Q: The target is bovine spermadhesin Z13.

Target sequence: DSTDGLLVKDKYLCGDLYGEEYGVIFPYLGLKTECLWTIKMDPLYRILLTVRDVHENCNKESLEIIEGPPESSNSRKICDTSHAEYTSCTNTMTVKYTRKPNHPAPDFFLIFRRVL

Starting minibinder: NDPNIVRALLPFDDKDDQEVTAKFRFDKKTGELELIKVNGDSVPEDIQDRVAERLREFFKEEQ

Backbone model:
Amino acid sequence: DSTDGLLVKDKYLCGDLYGEEYGVIFPYLGLKTECLWTIKMDPLYRILLTVRDVHENCNKESLEIIEGPPESSNSRKICDTSHAEYTSCTNTMTVKYTRKPNHPAPDFFLIFRRVL
Amino acid sequence: NDPNIVRALLPFDDKDDQEVTAKFRFDKKTGELELIKVNGDSVPEDIQDRVAERLREFFKEEQ
């Protein structure tokens, strides 16, 4: 209960998604220019991530799907897609969103679900 | 464990520079959105309306 190395007080964490079977993430960031969502399931499961309505190219903002925890180097960028699906290789997936200052708020959204 | 219930997460930056996350429960059948958790102040009503509208549109397409 007090093992909270999971309490991230840094600028990157935008939500705790541990153990959720199904959910949607909306990126209303206020003044933030960077945001991380870490999705973690029980070890048996994998994560299916559906990305909707990415309308920006990668020059002004980027959406990055990271296999595993935020520090992993195994990642891919998503640019300008109305629909994409990604299945994780482990029980953990991290989504990183960044934008340049004063860029308009994003309107993409993400759907995740637990899979075997 | 209702398969028609979807959780939606909204990261929210409040006035005191705190990192805040709002959690919602959305019922796919009724199209209703319910705030179930927020760390900090309440979520502005116009943002809640936008979330609900986007979810209704998305799940309308699925059905």

A: All structures and binding changes here are computed predictions, unconfirmed by measurement.

Q: Is there any binding penalty from the binder mutations P11K, K28I and F58Y?

A: None is predicted, and no bonus either. On the binder's first strand, position 11 trades packing on target C14 and W37 for contacts including a salt bridge to D16. On its helix, Y58 hydrogen-bonds to target T50 but loses F109, while loop position 28 has no steady contact. The pose also differs, obscuring individual effects. The starting design stays.

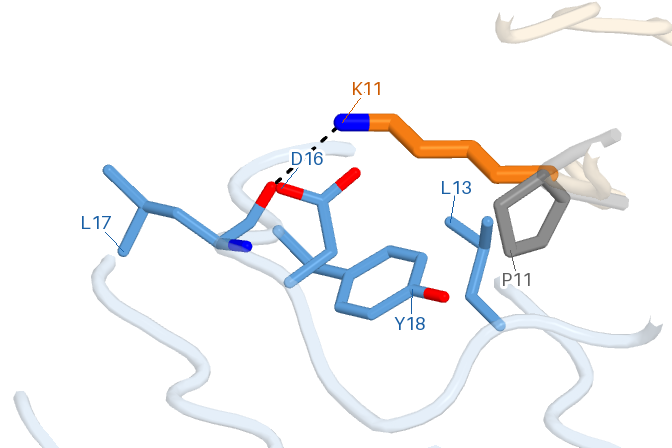
P11K near target L13, D16, L17 and Y18, with the old binder overlaid on the new pose, the old side chain gray, the new one orange and target residues blue. The close-ups each come from a single predicted structure, whose polar contacts are dashed; the description keeps to bonds found in a majority of the models.

Q: Tag the L9F, P11K, R54K variant: better, worse or tie?

A: Better, with a large predicted gain. Binder position 9 keeps its backbone hydrogen bonds to target V24 and F26, but now packs against Y18, E20 and F112 instead of L17. Binder K11 pairs with target D16 and bonds to the backbone of G15 and L29, while helix residue K54 retains the salt bridge to target D53. The ring and lysine plausibly anchor the strand together, though no mutation is isolated. This becomes the best design so far.

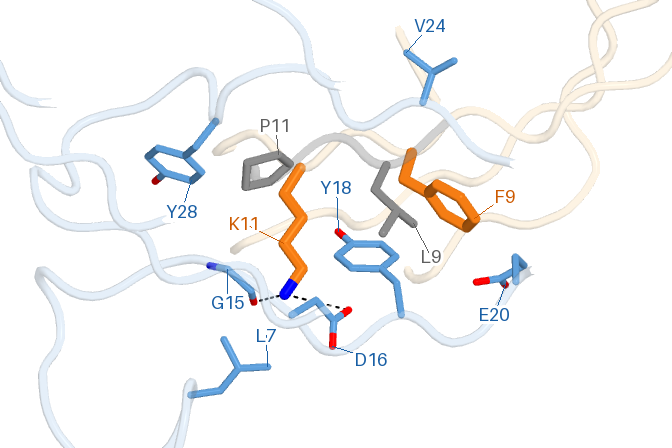
L9F and P11K among target residues including G15, D16, Y18 and E20.

Q: What is the expected effect of F9W, R50I and F59Y?

A: Much weaker binding, so none is kept. Binder W9 adds target G23 to its contacts, I50 reaches target L29, and Y59 hydrogen-bonds to target Y22 instead of packing against it. However, the pose shifts and binder K54 loses its salt bridge to target D53. Tryptophan may be too bulky here, but the other mutations could be responsible.

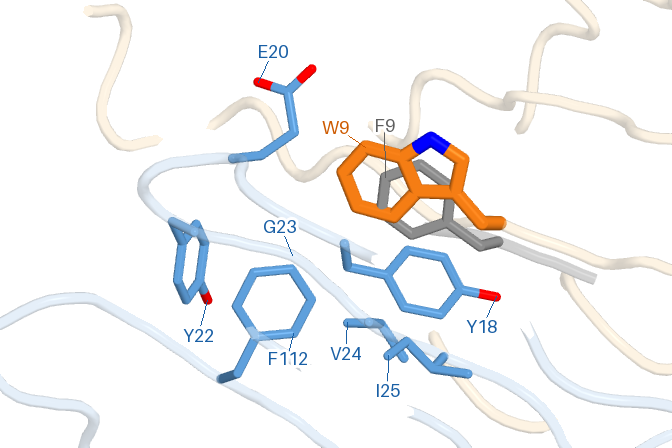
F9W with nearby target residues, including Y18, E20, G23 and F112.

Q: Should I expect R7F and D13W to leave binding intact, or change it?

A: Expect it to stay about intact. Binder position 7 keeps its backbone bond to target V24. Binder W13 exchanges aspartate's hydrogen bonds to target Y28, L29 and L31 for packing on C14 and K32. Binder K11 loses its salt bridge while binder D17 gains one with target K32, so gains and losses may cancel. Neither mutation is kept.

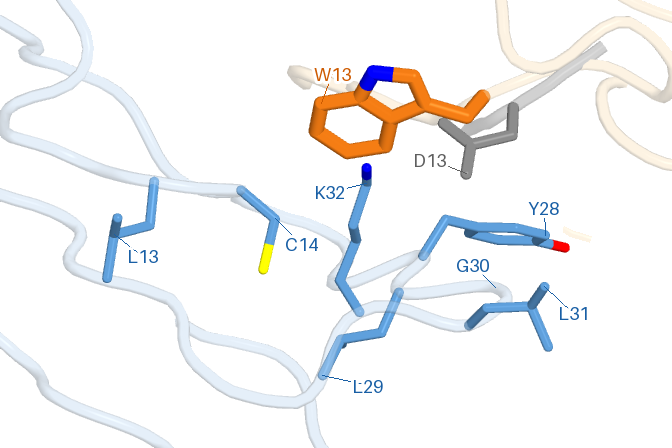
D13W beside target L13, C14 and Y28 through K32.

Q: Do R7L, A8W and K11W carry a binding penalty?

A: Yes, a large predicted one, and they are dropped. Binder positions 7 and 11 lose their backbone bonds to target V24 and L29, and position 8 moves from target F26 to L17. Binder W11 rests against target Y28 but cannot replace lysine's salt bridge. The pose shifts, suggesting that these hydrophobic replacements together disturb the strand's alignment.

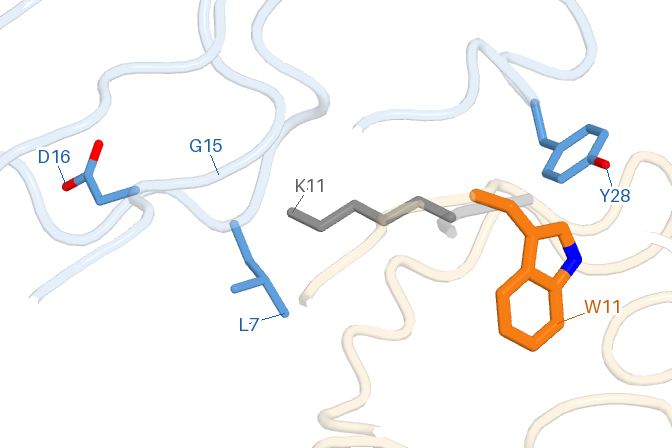
K11W with target L7, G15, D16 and Y28.

Q: Better, worse or tie for V6Q, R7N and F12V?

A: Far worse in the prediction, so the best design so far stands. Beforehand, binder V6 packs against target Y22 and G23, binder R7 pairs with the backbone of target V24, and binder F12 contacts target L29. The variant cannot be placed reliably on the target, so lost hydrophobic packing is only a possible explanation.

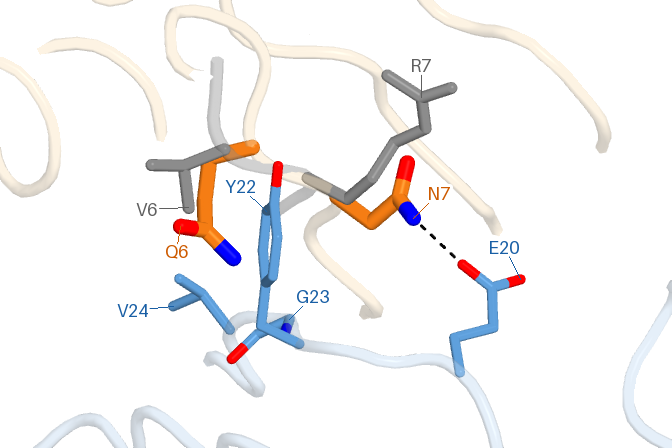
V6Q and R7N with target E20, Y22, G23 and V24.

Q: In short, how are K28I and F58Y expected to affect binding?

A: They are expected to enhance it, and both carry forward. Binder Y58 lies against target R52, F109 and I111 just as phenylalanine does, and position 28 only grazes target Y22 either way. These contacts do not explain the gain. The same pair ties alongside P11K in the starting design, so its value may depend on the surrounding sequence.

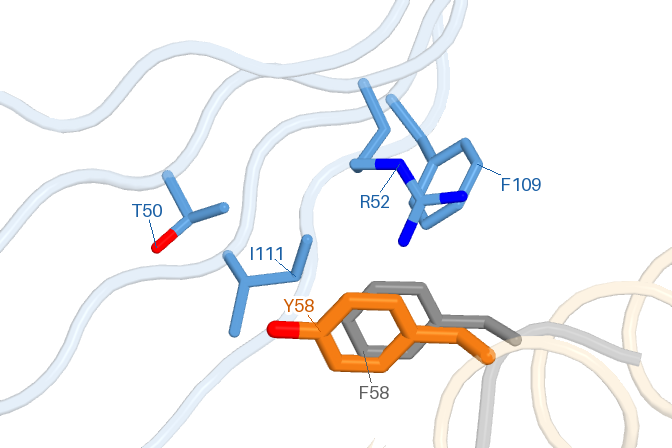
F58Y beside target T50, R52, F109 and I111.

Q: Would F9L, K11V and K54H preserve binding or change it?

A: Change it, much for the worse, by prediction. Binder L9 and V11 both settle on target L17 in a shifted pose, losing backbone bonds to target F26 and L29. The salt bridges of both replaced lysines also disappear. This supports the joint importance of binder F9, K11 and K54, which all stay.

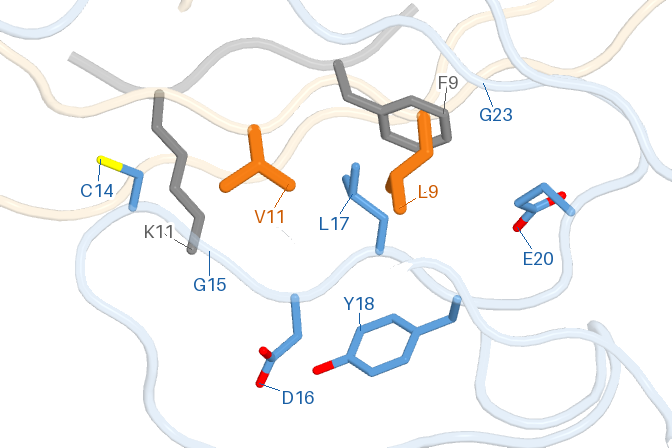
F9L and K11V near target C14 through Y18, E20 and G23.

Q: Any penalty from R7A, L10I and D17G?

A: None; they bring a predicted bonus and join the best design so far. Binder A7 keeps the backbone bonds to target Y22 and V24, which need no long side chain. Binder position 10 moves from target L29 to F26, and position 17, on the second strand, loses a marginal contact with target L31. Isoleucine suits strands and may pack better here, but its contribution is not isolated.

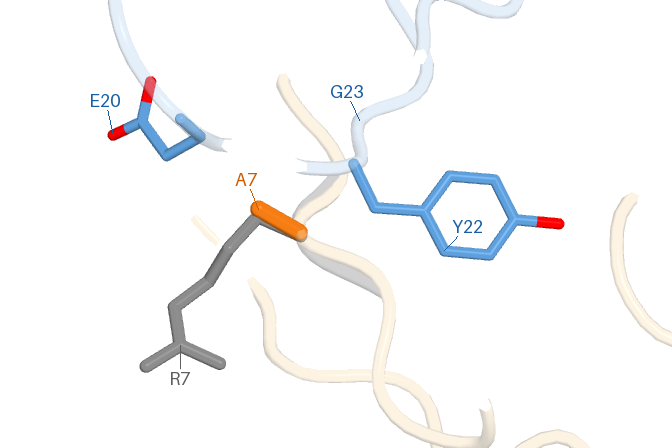
R7A next to target E20, Y22 and G23.

Q: Which tag fits S42P, F59W and E62Q: better, worse or tie?

A: A predicted tie, so none is adopted. Binder W59 keeps the packing against target Y22 and V24 and adds a hydrogen bond to Y22. Binder loop position 42 makes no lasting contact, and Q62 only brushes target R52. Phenylalanine may already supply the packing this patch needs.

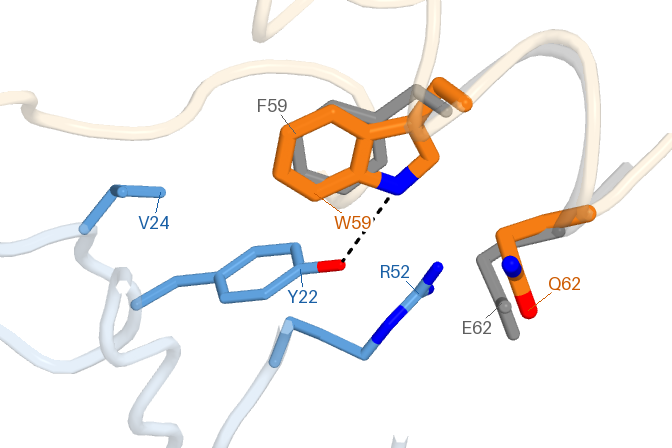
F59W and E62Q with target Y22, V24 and R52.

Q: What effect should D46S with F59W have?

A: Essentially none is expected, and the design stays unchanged. Binder position 46 has no stable target contact before or after, and W59 covers the same target residues, Y22 and V24. Binder R50 and K54 gain salt bridges to target D107 without evident benefit.

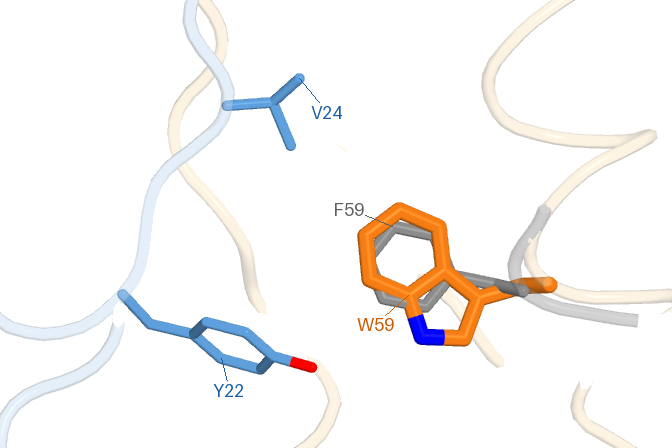
F59W against target Y22 and V24.

Q: Should I expect binding to hold or change with I5T, K11H and K23H?

A: Expect a change for the worse, so these are discarded. Binder H11 retains target Y28 and L29 but loses C14 and the hydrogen bond to G15. On the second strand, binder H23 loses the salt bridge to target E20, while position 5 stays peripheral. Histidine is shorter than lysine and mostly uncharged, which could matter at either site.

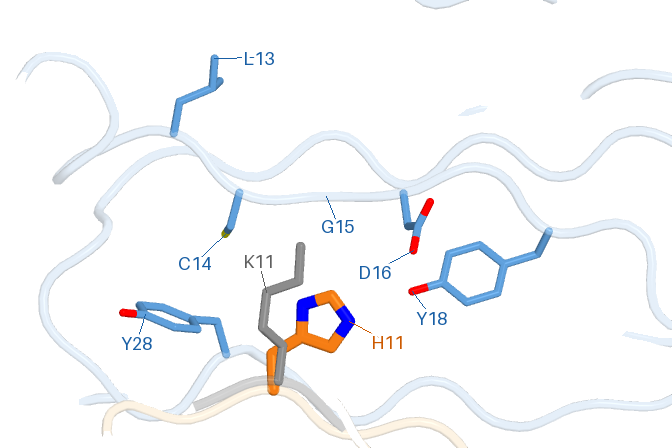
K11H among target L13 through D16, Y18 and Y28.

Q: Is there a binding cost to V6F, A7T and K11F?

A: Yes, a cost is predicted, and none is retained. Binder F6 adds contacts with target V24, I111 and R113, and T7 preserves alanine's contacts. But binder F11 loses target C14 and G15, and binder D13 loses its backbone bond to target L29. Extra packing at one end of the strand apparently fails to offset losses at the other.

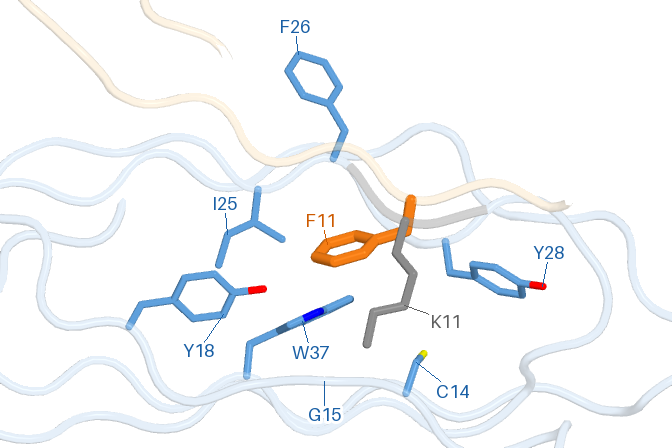
K11F with target residues including C14, G15, Y28 and W37.

Q: Is E57A with F59W better, worse or a tie?

A: A tie in predicted binding, so neither carries forward. Binder position 57 has no steady partner as either residue. Binder W59 packs against target Y22 and V24 and hydrogen-bonds to Y22, seemingly adding little over phenylalanine.

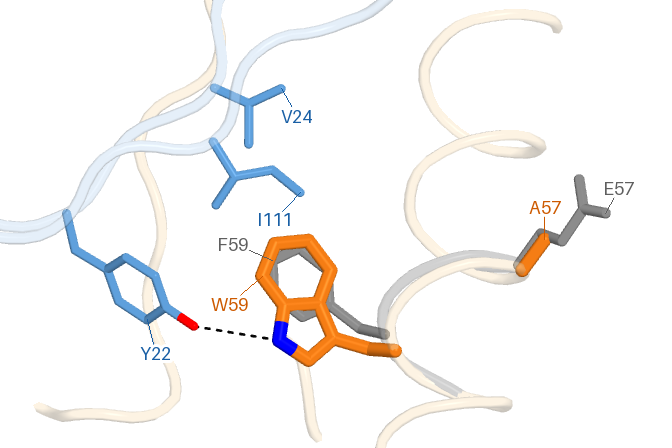
F59W and E57A with target Y22, V24 and I111.

Q: What is the expected effect of Q48I with F59W?

A: No appreciable effect, and neither is kept. Binder position 48 stays without a consistent target contact, and W59 again lies on target Y22 and V24. Every variant containing F59W ties, suggesting that either ring serves.

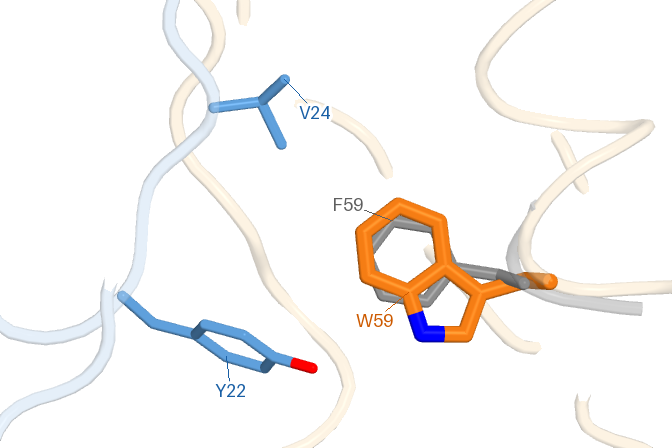
F59W alongside target Y22 and V24.

Q: Which design is best overall?

A: The one carrying R7A, L9F, L10I, P11K, D17G, K28I, R54K and F58Y. It has a confidently modelled interface and is predicted to bind far better than the start.

Its sequence: NDPNIVAAFIKFDDKDGQEVTAKFRFDIKTGELELIKVNGDSVPEDIQDRVAEKLREYFKEEQ

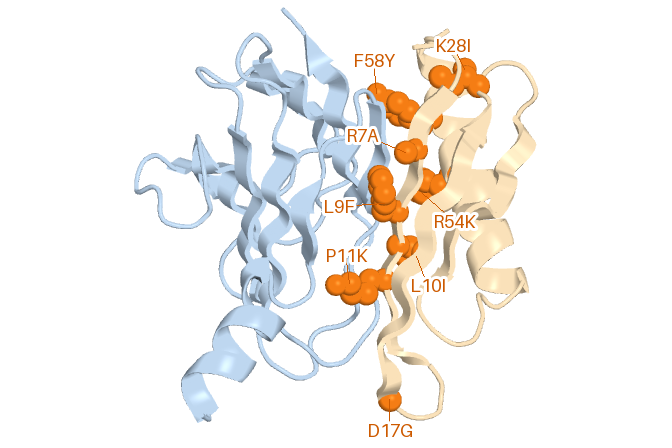
The whole final complex, with the target pale blue, the binder pale orange and side chains that differ from the start as orange spheres.

Q: What does this target want from a binder?

A: The predictions favor a strand whose backbone pairs with target Y22, V24, F26 and L29. Along that binder strand, they favor valine at 6, phenylalanine at 9 against target Y18 and E20, hydrophobic residues at 10 and 12, and lysine at 11 reaching target G15. Alanine suffices at 7.

On the binder's helix, they favor hydrophobic V51 and L55 over target F26, tyrosine at 58 against target R52, F109 and I111, and phenylalanine or tryptophan at 59. Around this core, binder E19, K23, K54 and E61 complement the charges of target K32, E20, D53 and R52, respectively.

The predictions disfavor combinations that replace binder V6, F9 or K11, especially those that shift the pose, even when larger side chains add contacts. Because the mutations come in groups, each single-position preference remains an inference.